Substitutions in a nanobody directed at a DUF5615 domain-containing protein

The nanobody covers a largely helical surface of a DUF5615 domain-containing protein from the Terrabacteria group, where exposed nonpolar side chains lie beside charged and polar ones. All structures and binding effects described here are computational predictions, with no experimental measurement behind them.

Target sequence: MKLLLDEMWPPDIAVQLRRHGHDVDAVAARADFRTQPDPVVWAVAQHEARVIVTENVPDFRQMALEYQSQGRVHAGLIFTNNRRHPRHDRRTAGRLVTALLALLASTAVMTGREHWLD

Starting nanobody: QVQLQESGGGLVQPGGSLTLSCAASGYTENIFQMGWFRQAPGKENEGVAAIILEIGYTTYADSVKGRFTISRDNAKDTVYLRMNSLKPEDTAIYYCASARRLTTRAGDYDYWGQGTQVTVSS

Predicted structure:
């Protein structure tokens, strides 16, 4: 499973996941990505077969529905909730790394699916 | 594995219009983005326009914004550059290129065409 972290997440999360041997990219780490609209992020994720990690449920869910209406299977979505994983909390980065490592170590299949990160 | 063929270059008067075409062949399913680049004599290669094939999202250099339009016909694996209000400064060899990923850097484009000359002069 390959991940793409949305621009709202600090790139250090991707660095830590890569240190554990996972293929993780981050929108925030790339200058050519930082200002791109969500449809571009979606297109990159599908082309690279990356599961998107994001708080932006409405926009990405709508793009997944449009993909499915065309008979296509998207790479998957991992949704986070600011209430459970508040971005202002210094511990959130470490909690997200721990939760994502657990998911990456599982046999979970994200293709065509939505998953809420605990 | 990807071959790119440009066409449509030529001589045009200032203020005129020209449309370039670039046909892709080979393993085109891996192409994410196509772009147009140009190189004038004594100058470095310059990005002109790019398009993400799947979604039709376009970007332009500031120098051509409002005058040039990039478009695609995915059924034909072809992109176009419609150039309006041409200036002498647009005189260059124009290259089509393809990339397997999102990029703004010429060095990240994997395949390049042979180029087509555009000359804008009275």
């Amino acid at each position: 499973m390959k991940l793409l972290l949305d621009e709202m997440w600090p790139p250090d999360i991707a660095v830590q996941l890569r240190r554990h041997g996972h293929d993780v990219d981050a929108v925030a780490a790339r200058a050519d990505f930082r200002t791109q609209p969500d449809p571009v992020v979606w297109a990159v994720a599908q082309h690279e077969a990356r599961v998107i990690v994001t708080e932006n449920v409405p926009d990405f869910r709508q793009m997944a529905l449009e993909y499915q209406s065309q008979g296509r299977v998207h790479a998957g979505l991992i949704f986070t909730n600011n209430r459970r994983h508040p971005r202002h909390d210094r511990r959130t980065a470490g909690r997200l790394v721990t939760a994502l490592l657990a998911l990456l170590a599982s046999t979970a299949v994200m293709t065509g699916r939505e998953h809420w990160l605990d | 594995q990807v071959q790119l063929q440009e066409s449509g270059g030529g001589l045009v008067q200032p203020g005129g219009s020209l449309t370039l075409s670039c046909a892709a062949s080979g393993y085109t399913e891996n192409i994410f983005q196509m772009g147009w680049f140009r190189q004038a004599p004594g100058k470095e290669n310059e990005g002109v326009a790019a398009i993400i094939l799947e979604i039709g999202y376009t970007t332009y250099a500031d120098s051509v914004k409002g005058r040039f339009t990039i478009s695609r016909d995915n059924a034909k694996d072809t992109v176009y550059l419609r150039m309006n209000s041409l200036k002498p400064e647009d005189t260059a060899i124009y290259y089509c290129a393809s990339a397997r990923r999102l990029t703004t850097r010429a060095g990240d484009y994997d395949y390049w065409g042979q180029g087509t000359q555009v000359t804008v002069s009275s």

Numbering is sequential along each chain, rather than by an antibody scheme. Target residues are labelled as such; all others belong to the binder. Each candidate is built on and compared with the working design, the best one so far, which is initially the starting nanobody.

Y57N+R101E comes out far behind in the prediction, with no reliable placement on the target. Y57 in CDR2 originally rests against target P37 and V40, a surface that the small, polar asparagine would cover poorly. R101E in CDR3 might relieve repulsion from target R30, but the two effects cannot be separated.

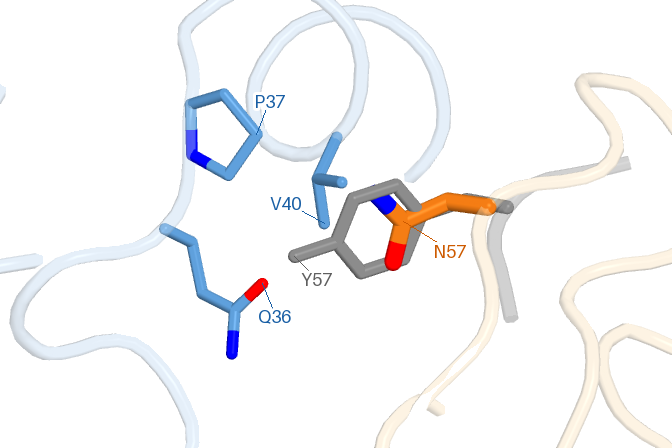
Y57N beside target Q36, P37 and V40, with the old side chain gray, the new one orange and target residues blue. Dashes in these pictures mark polar contacts in a single prediction; the text follows the consensus of the predictions, so the two can differ.

With F32S+I55L, the modelled interface deteriorates sharply and the binding orientation becomes uncertain. F32 in CDR1 ordinarily covers target A43, V44 and H47, while I55 in CDR2 meets target P39, V40 and A43. Serine removes a broad nonpolar surface and leucine shifts a branch point, so either could disturb the fit.

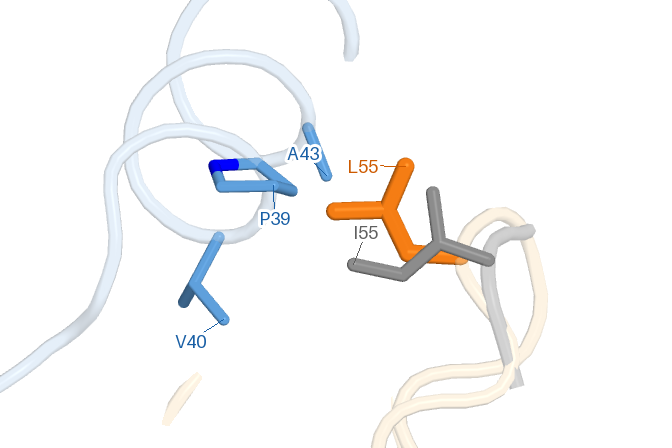
I55L, overlaid on the earlier design's pose, with target P39, V40 and A43.

N30F+I52D falls far behind in the prediction and cannot be docked with confidence. N30 in CDR1 hydrogen-bonds to target H47 through the backbone, which a bulky ring might displace. I52 in CDR2 lies against target V40, where aspartate would probably pay a penalty for shedding water.

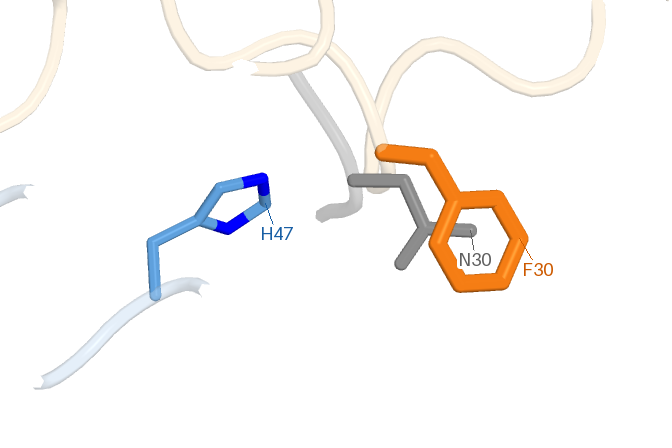
N30F next to target H47.

The modelled interface deteriorates with I52L+L102R. L52 still touches target V40. In CDR3, R102 keeps leucine's contacts with target F33 and V44 but loses target V40 and a backbone hydrogen bond to target R30. A long, charged side chain seems poorly matched to this nonpolar patch, although I52L may contribute.

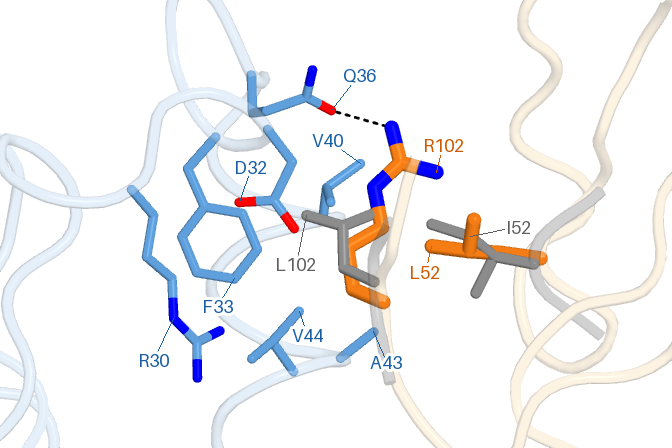
I52L and L102R among target R30, F33, V40 and V44.

I55F+Y57F comes out far behind in the prediction, without a dependable binding arrangement. F55 brings a large ring to the place where isoleucine fits against target P39, V40 and A43. F57 merely lacks the hydroxyl of the tyrosine lying on target P37 and V40, making crowding at 55 the likelier explanation.

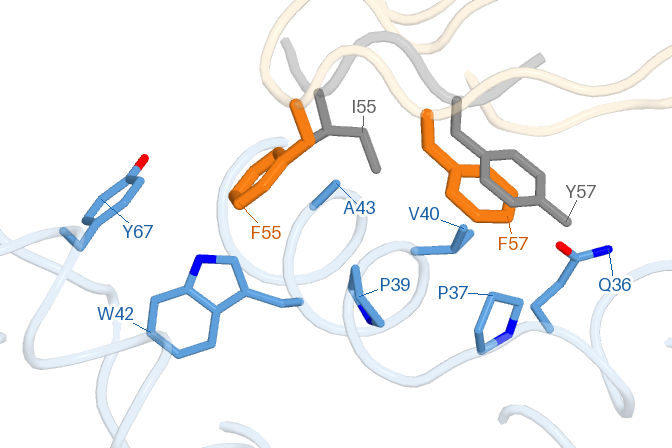
I55F and Y57F near target P37, P39, V40 and A43.

For N30S+F32I, the modelled interface deteriorates severely and its geometry is left unresolved. Serine could in principle keep the backbone bond from position 30 to target H47. Isoleucine is nonpolar, but may lack the reach and flat face with which F32 spans target A43, V44 and H47.

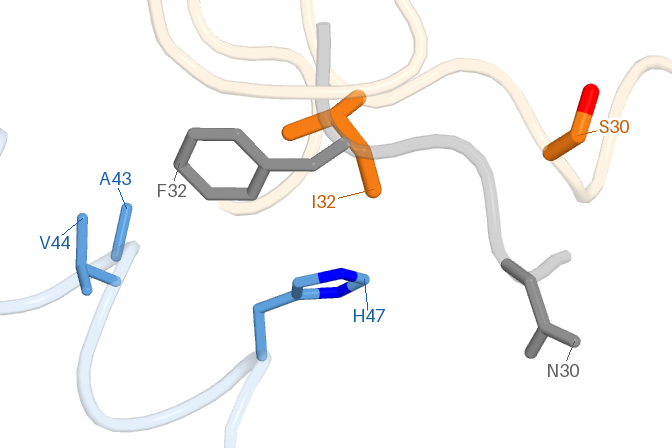
N30S and F32I alongside target A43, V44 and H47.

N30Y+R101D+T104Y lands far behind in the prediction, with no trustworthy complex to inspect. Rings replace N30, at target H47, and CDR3 residue T104, which only grazes target D32. Aspartate reverses the charge near target R30, but target E48 is also nearby and could repel it. No single cause can be assigned, and the starting nanobody remains the working design.

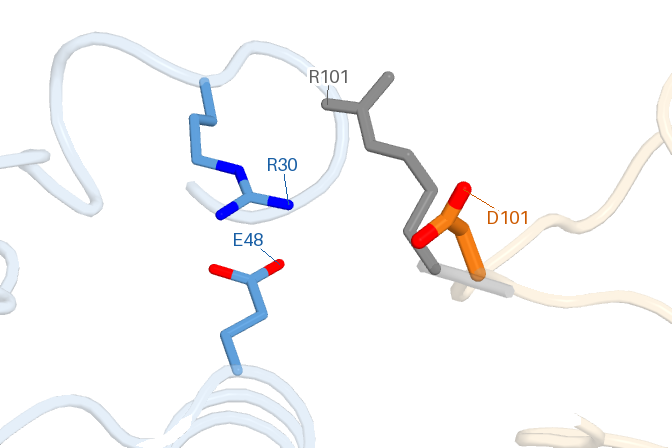
R101D with target R30 and E48.

E54M+R100L comes out ahead in the prediction and becomes the working design. In CDR2, position 54 trades a salt bridge with target R72 for methionine packing against target A43, Q46 and H47. In CDR3, L100 retains arginine's backbone hydrogen bond to target H47. The added packing plausibly outweighs an ion pair, though removing the charge at 100 may also help.

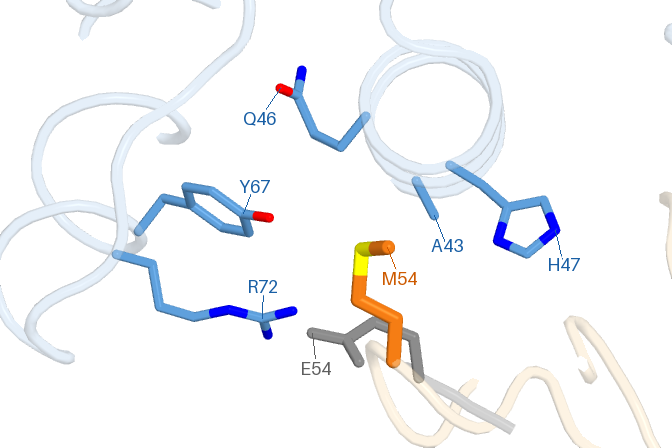
E54M among target A43, Q46, H47 and R72.

With M54Q+L100T, the modelled interface deteriorates. Glutamine is about as long as methionine, yet it keeps only the contact with target A43 and loses target Q46 and H47. Since T100 preserves the backbone bond to target H47, the result suggests that position 54 benefits from a nonpolar tip.

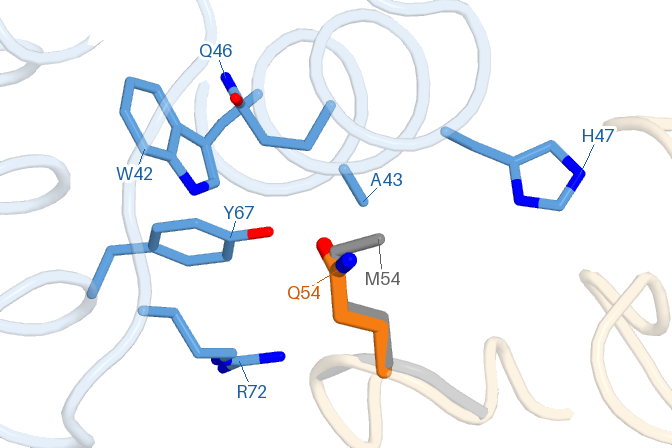
M54Q facing target A43, Q46 and H47.

Y57F+L100H comes out about level in the prediction and is not adopted. F57 covers target P37 and V40 as tyrosine does, and H100 keeps the backbone bond to target H47. The hydroxyl at 57 thus appears dispensable, and a main-chain contact at 100 seems to allow varied side chains.

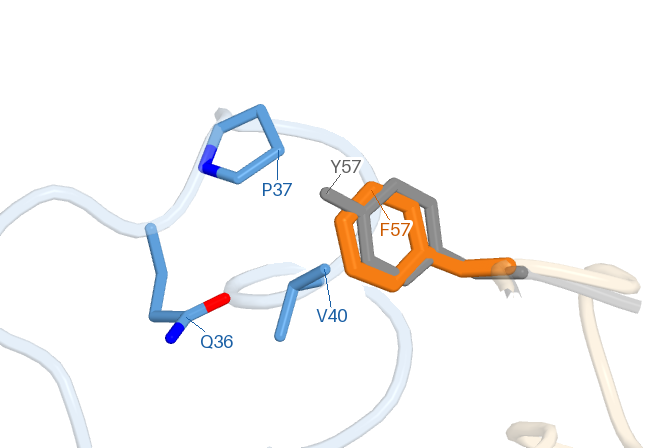
Y57F against target P37 and V40.

The modelled interface improves with E29S+N30S+I52V, and all three substitutions are carried forward. In CDR1, S29 brushes target H47, whereas glutamate had no stable contact, and S30 maintains the backbone bond to that histidine. V52 gives up packing on target V40 and only skims target A43. Elsewhere, T104 gains a hydrogen bond to target D32, while D108 approaches the same acid unfavorably. Smaller side chains may let the loops settle differently. The tolerance of S30 also points to F32I as the earlier liability.

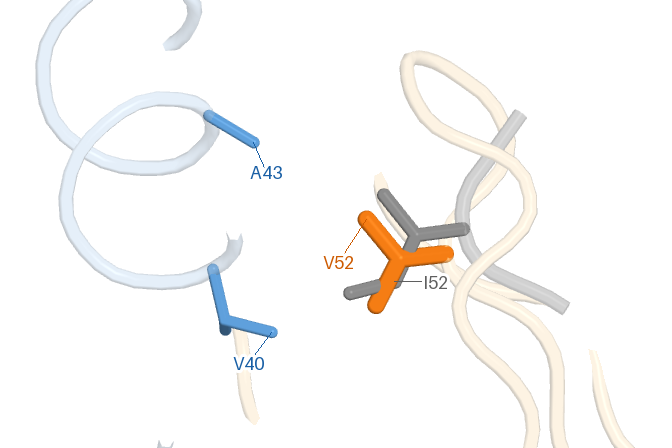
I52V near target V40 and A43.

F32L+I55V comes out behind in the prediction. L32 retains target A43 and H47 but no longer reaches target V44, and V55 retains target P39 and A43 but loses target V40. M54 also leaves target H47, and the T104 hydrogen bond disappears. Trimming both side chains apparently loosens the wider interface, even though D108 moves away from target D32.

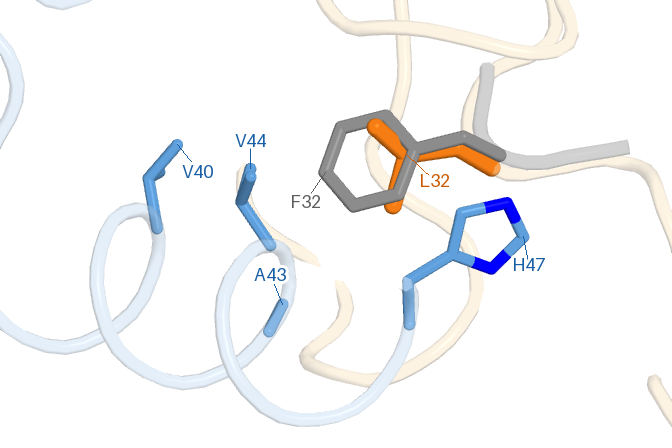
F32L beside target V40, A43, V44 and H47.

With G107E+D108G in CDR3, the modelled interface improves, giving a new working design. Position 107 has no persistent target contact before or after, and glycine at 108 removes the carboxylate close to target D32. Relief of that repulsion is a reasonable explanation, although moving the glycine could also alter the loop's shape.

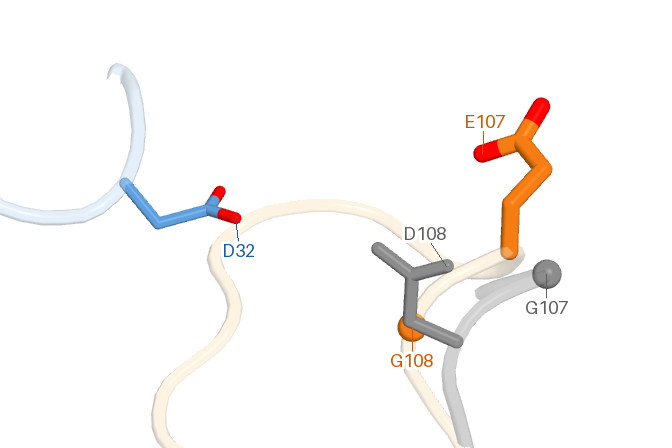
G107E and D108G with target D32.

R101Y+T104R drops far behind in the prediction. In the working design, R101 now forms salt bridges with target D25 and E48, despite its proximity to target R30; tyrosine only leans on target E48. T104 packs against target D32 and hydrogen-bonds to it through both backbone and side chain. R104 instead bonds to target T35 and the backbone of target R34, close to that arginine's positive charge. These new bonds seem a poor exchange for those lost.

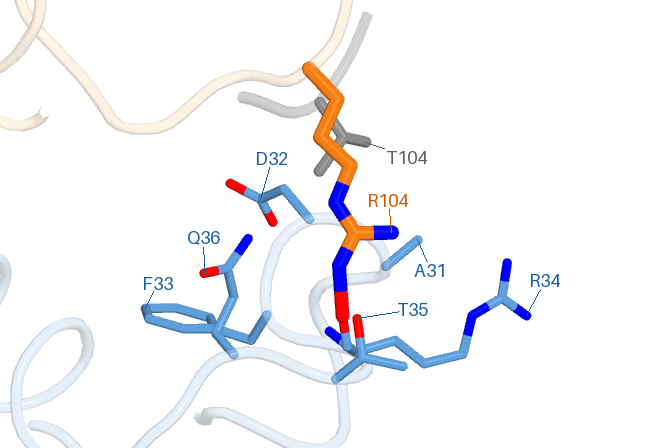
T104R near target D32, R34 and T35.

F32W+V52A makes the modelled interface deteriorate greatly, leaving the nanobody's position in doubt. Tryptophan may be too large for the site that F32 occupies on target A43, V44 and H47. Alanine shortens a valine that has only marginal contact with target A43 but could be supporting the binder's own loops.

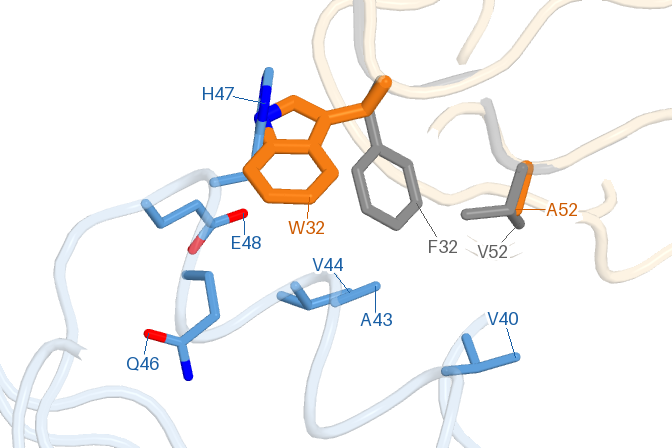
F32W and V52A, overlaid on the earlier design's pose, with target V40, A43, V44 and H47.

T104H+R105N comes out behind in the prediction. Histidine reduces threonine's bonding and packing at target D32 to a hydrogen bond with its backbone. N105 loses arginine's light touch on the same residue, and the salt bridge from R101 to target D25 disappears. The compact hydroxyl side chain at 104 probably suits this acid better than a ring does.

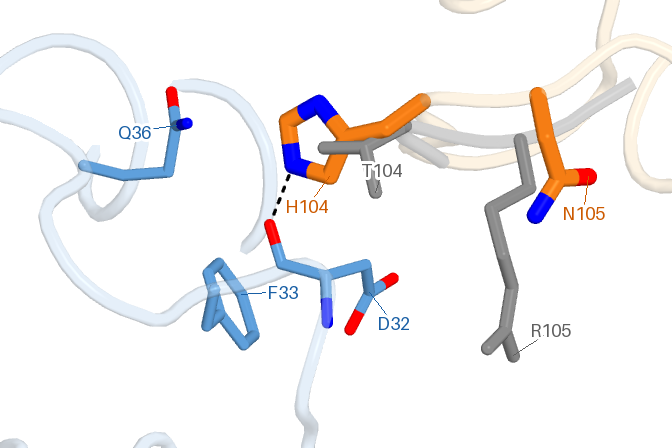
T104H and R105N near target D32, F33 and Q36.

The modelled interface deteriorates with Y57H+T103N. H57 still lies on target P37 and V40, and N103 in CDR3, like threonine, scarcely meets target D32, although L102 loses its packing against that aspartate. The contacts explain little here; a smaller, more polar ring may simply cover the nonpolar surface less well.

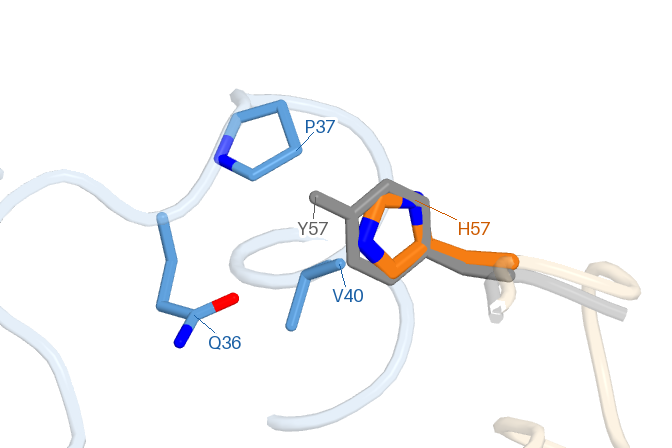
Y57H beside target Q36, P37 and V40.

R101E+L102T ends up far behind in the prediction. E101 forms a salt bridge with target R30 but forfeits those with target D25 and E48. T102 keeps target F33 and V44 while losing target D32 and V40. T103 gains a hydrogen bond to target D32, but T104 loses its backbone bond and packing there. Pairing with the target arginine apparently cannot offset these losses.

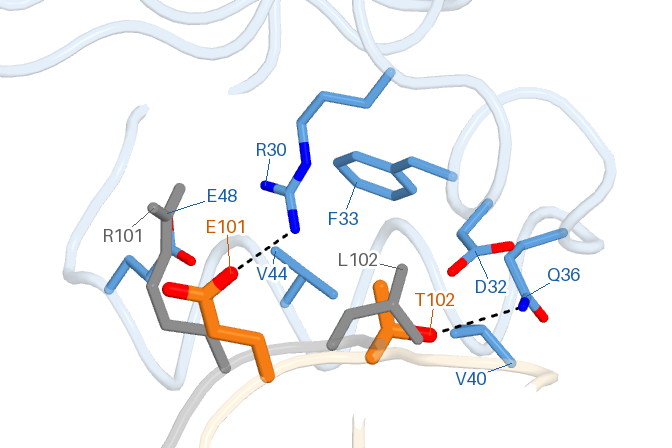
R101E and L102T among target R30, D32, F33, V40, V44 and E48.

The best design overall carries E29S+N30S+I52V+E54M+R100L+G107E+D108G. It comes out far ahead of the starting nanobody in the prediction, and its interface is modelled with confidence.

Final sequence: QVQLQESGGGLVQPGGSLTLSCAASGYTSSIFQMGWFRQAPGKENEGVAAIVLMIGYTTYADSVKGRFTISRDNAKDTVYLRMNSLKPEDTAIYYCASALRLTTRAEGYDYWGQGTQVTVSS

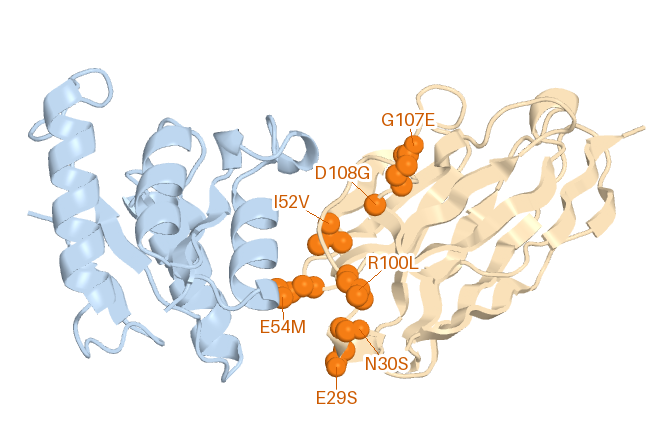
The whole final complex, with the target pale blue, the binder pale orange and side chains that differ from the start as orange spheres.

Because the substitutions come in groups, preferences at individual positions remain inferences. The predictions favor closely fitted nonpolar side chains over the target surface from P37 to H47: phenylalanine at binder position 32, methionine at 54, isoleucine at 55, tyrosine or phenylalanine at 57, and leucine at 102, which also reaches target F33. Positions 30 and 100 hold target H47 through the backbone, with a small residue preferred at 30 and more latitude at 100.

At the polar edge, the predictions favor arginine at 101 for target D25 and E48, and threonine at 104 for target D32. They disfavor resizing the side chains at 32 and 55, polar or charged replacements at 52, 54, 57 and 102, rings at 30, bulky residues at 104, and acids at 101 or, near target D32, at 108.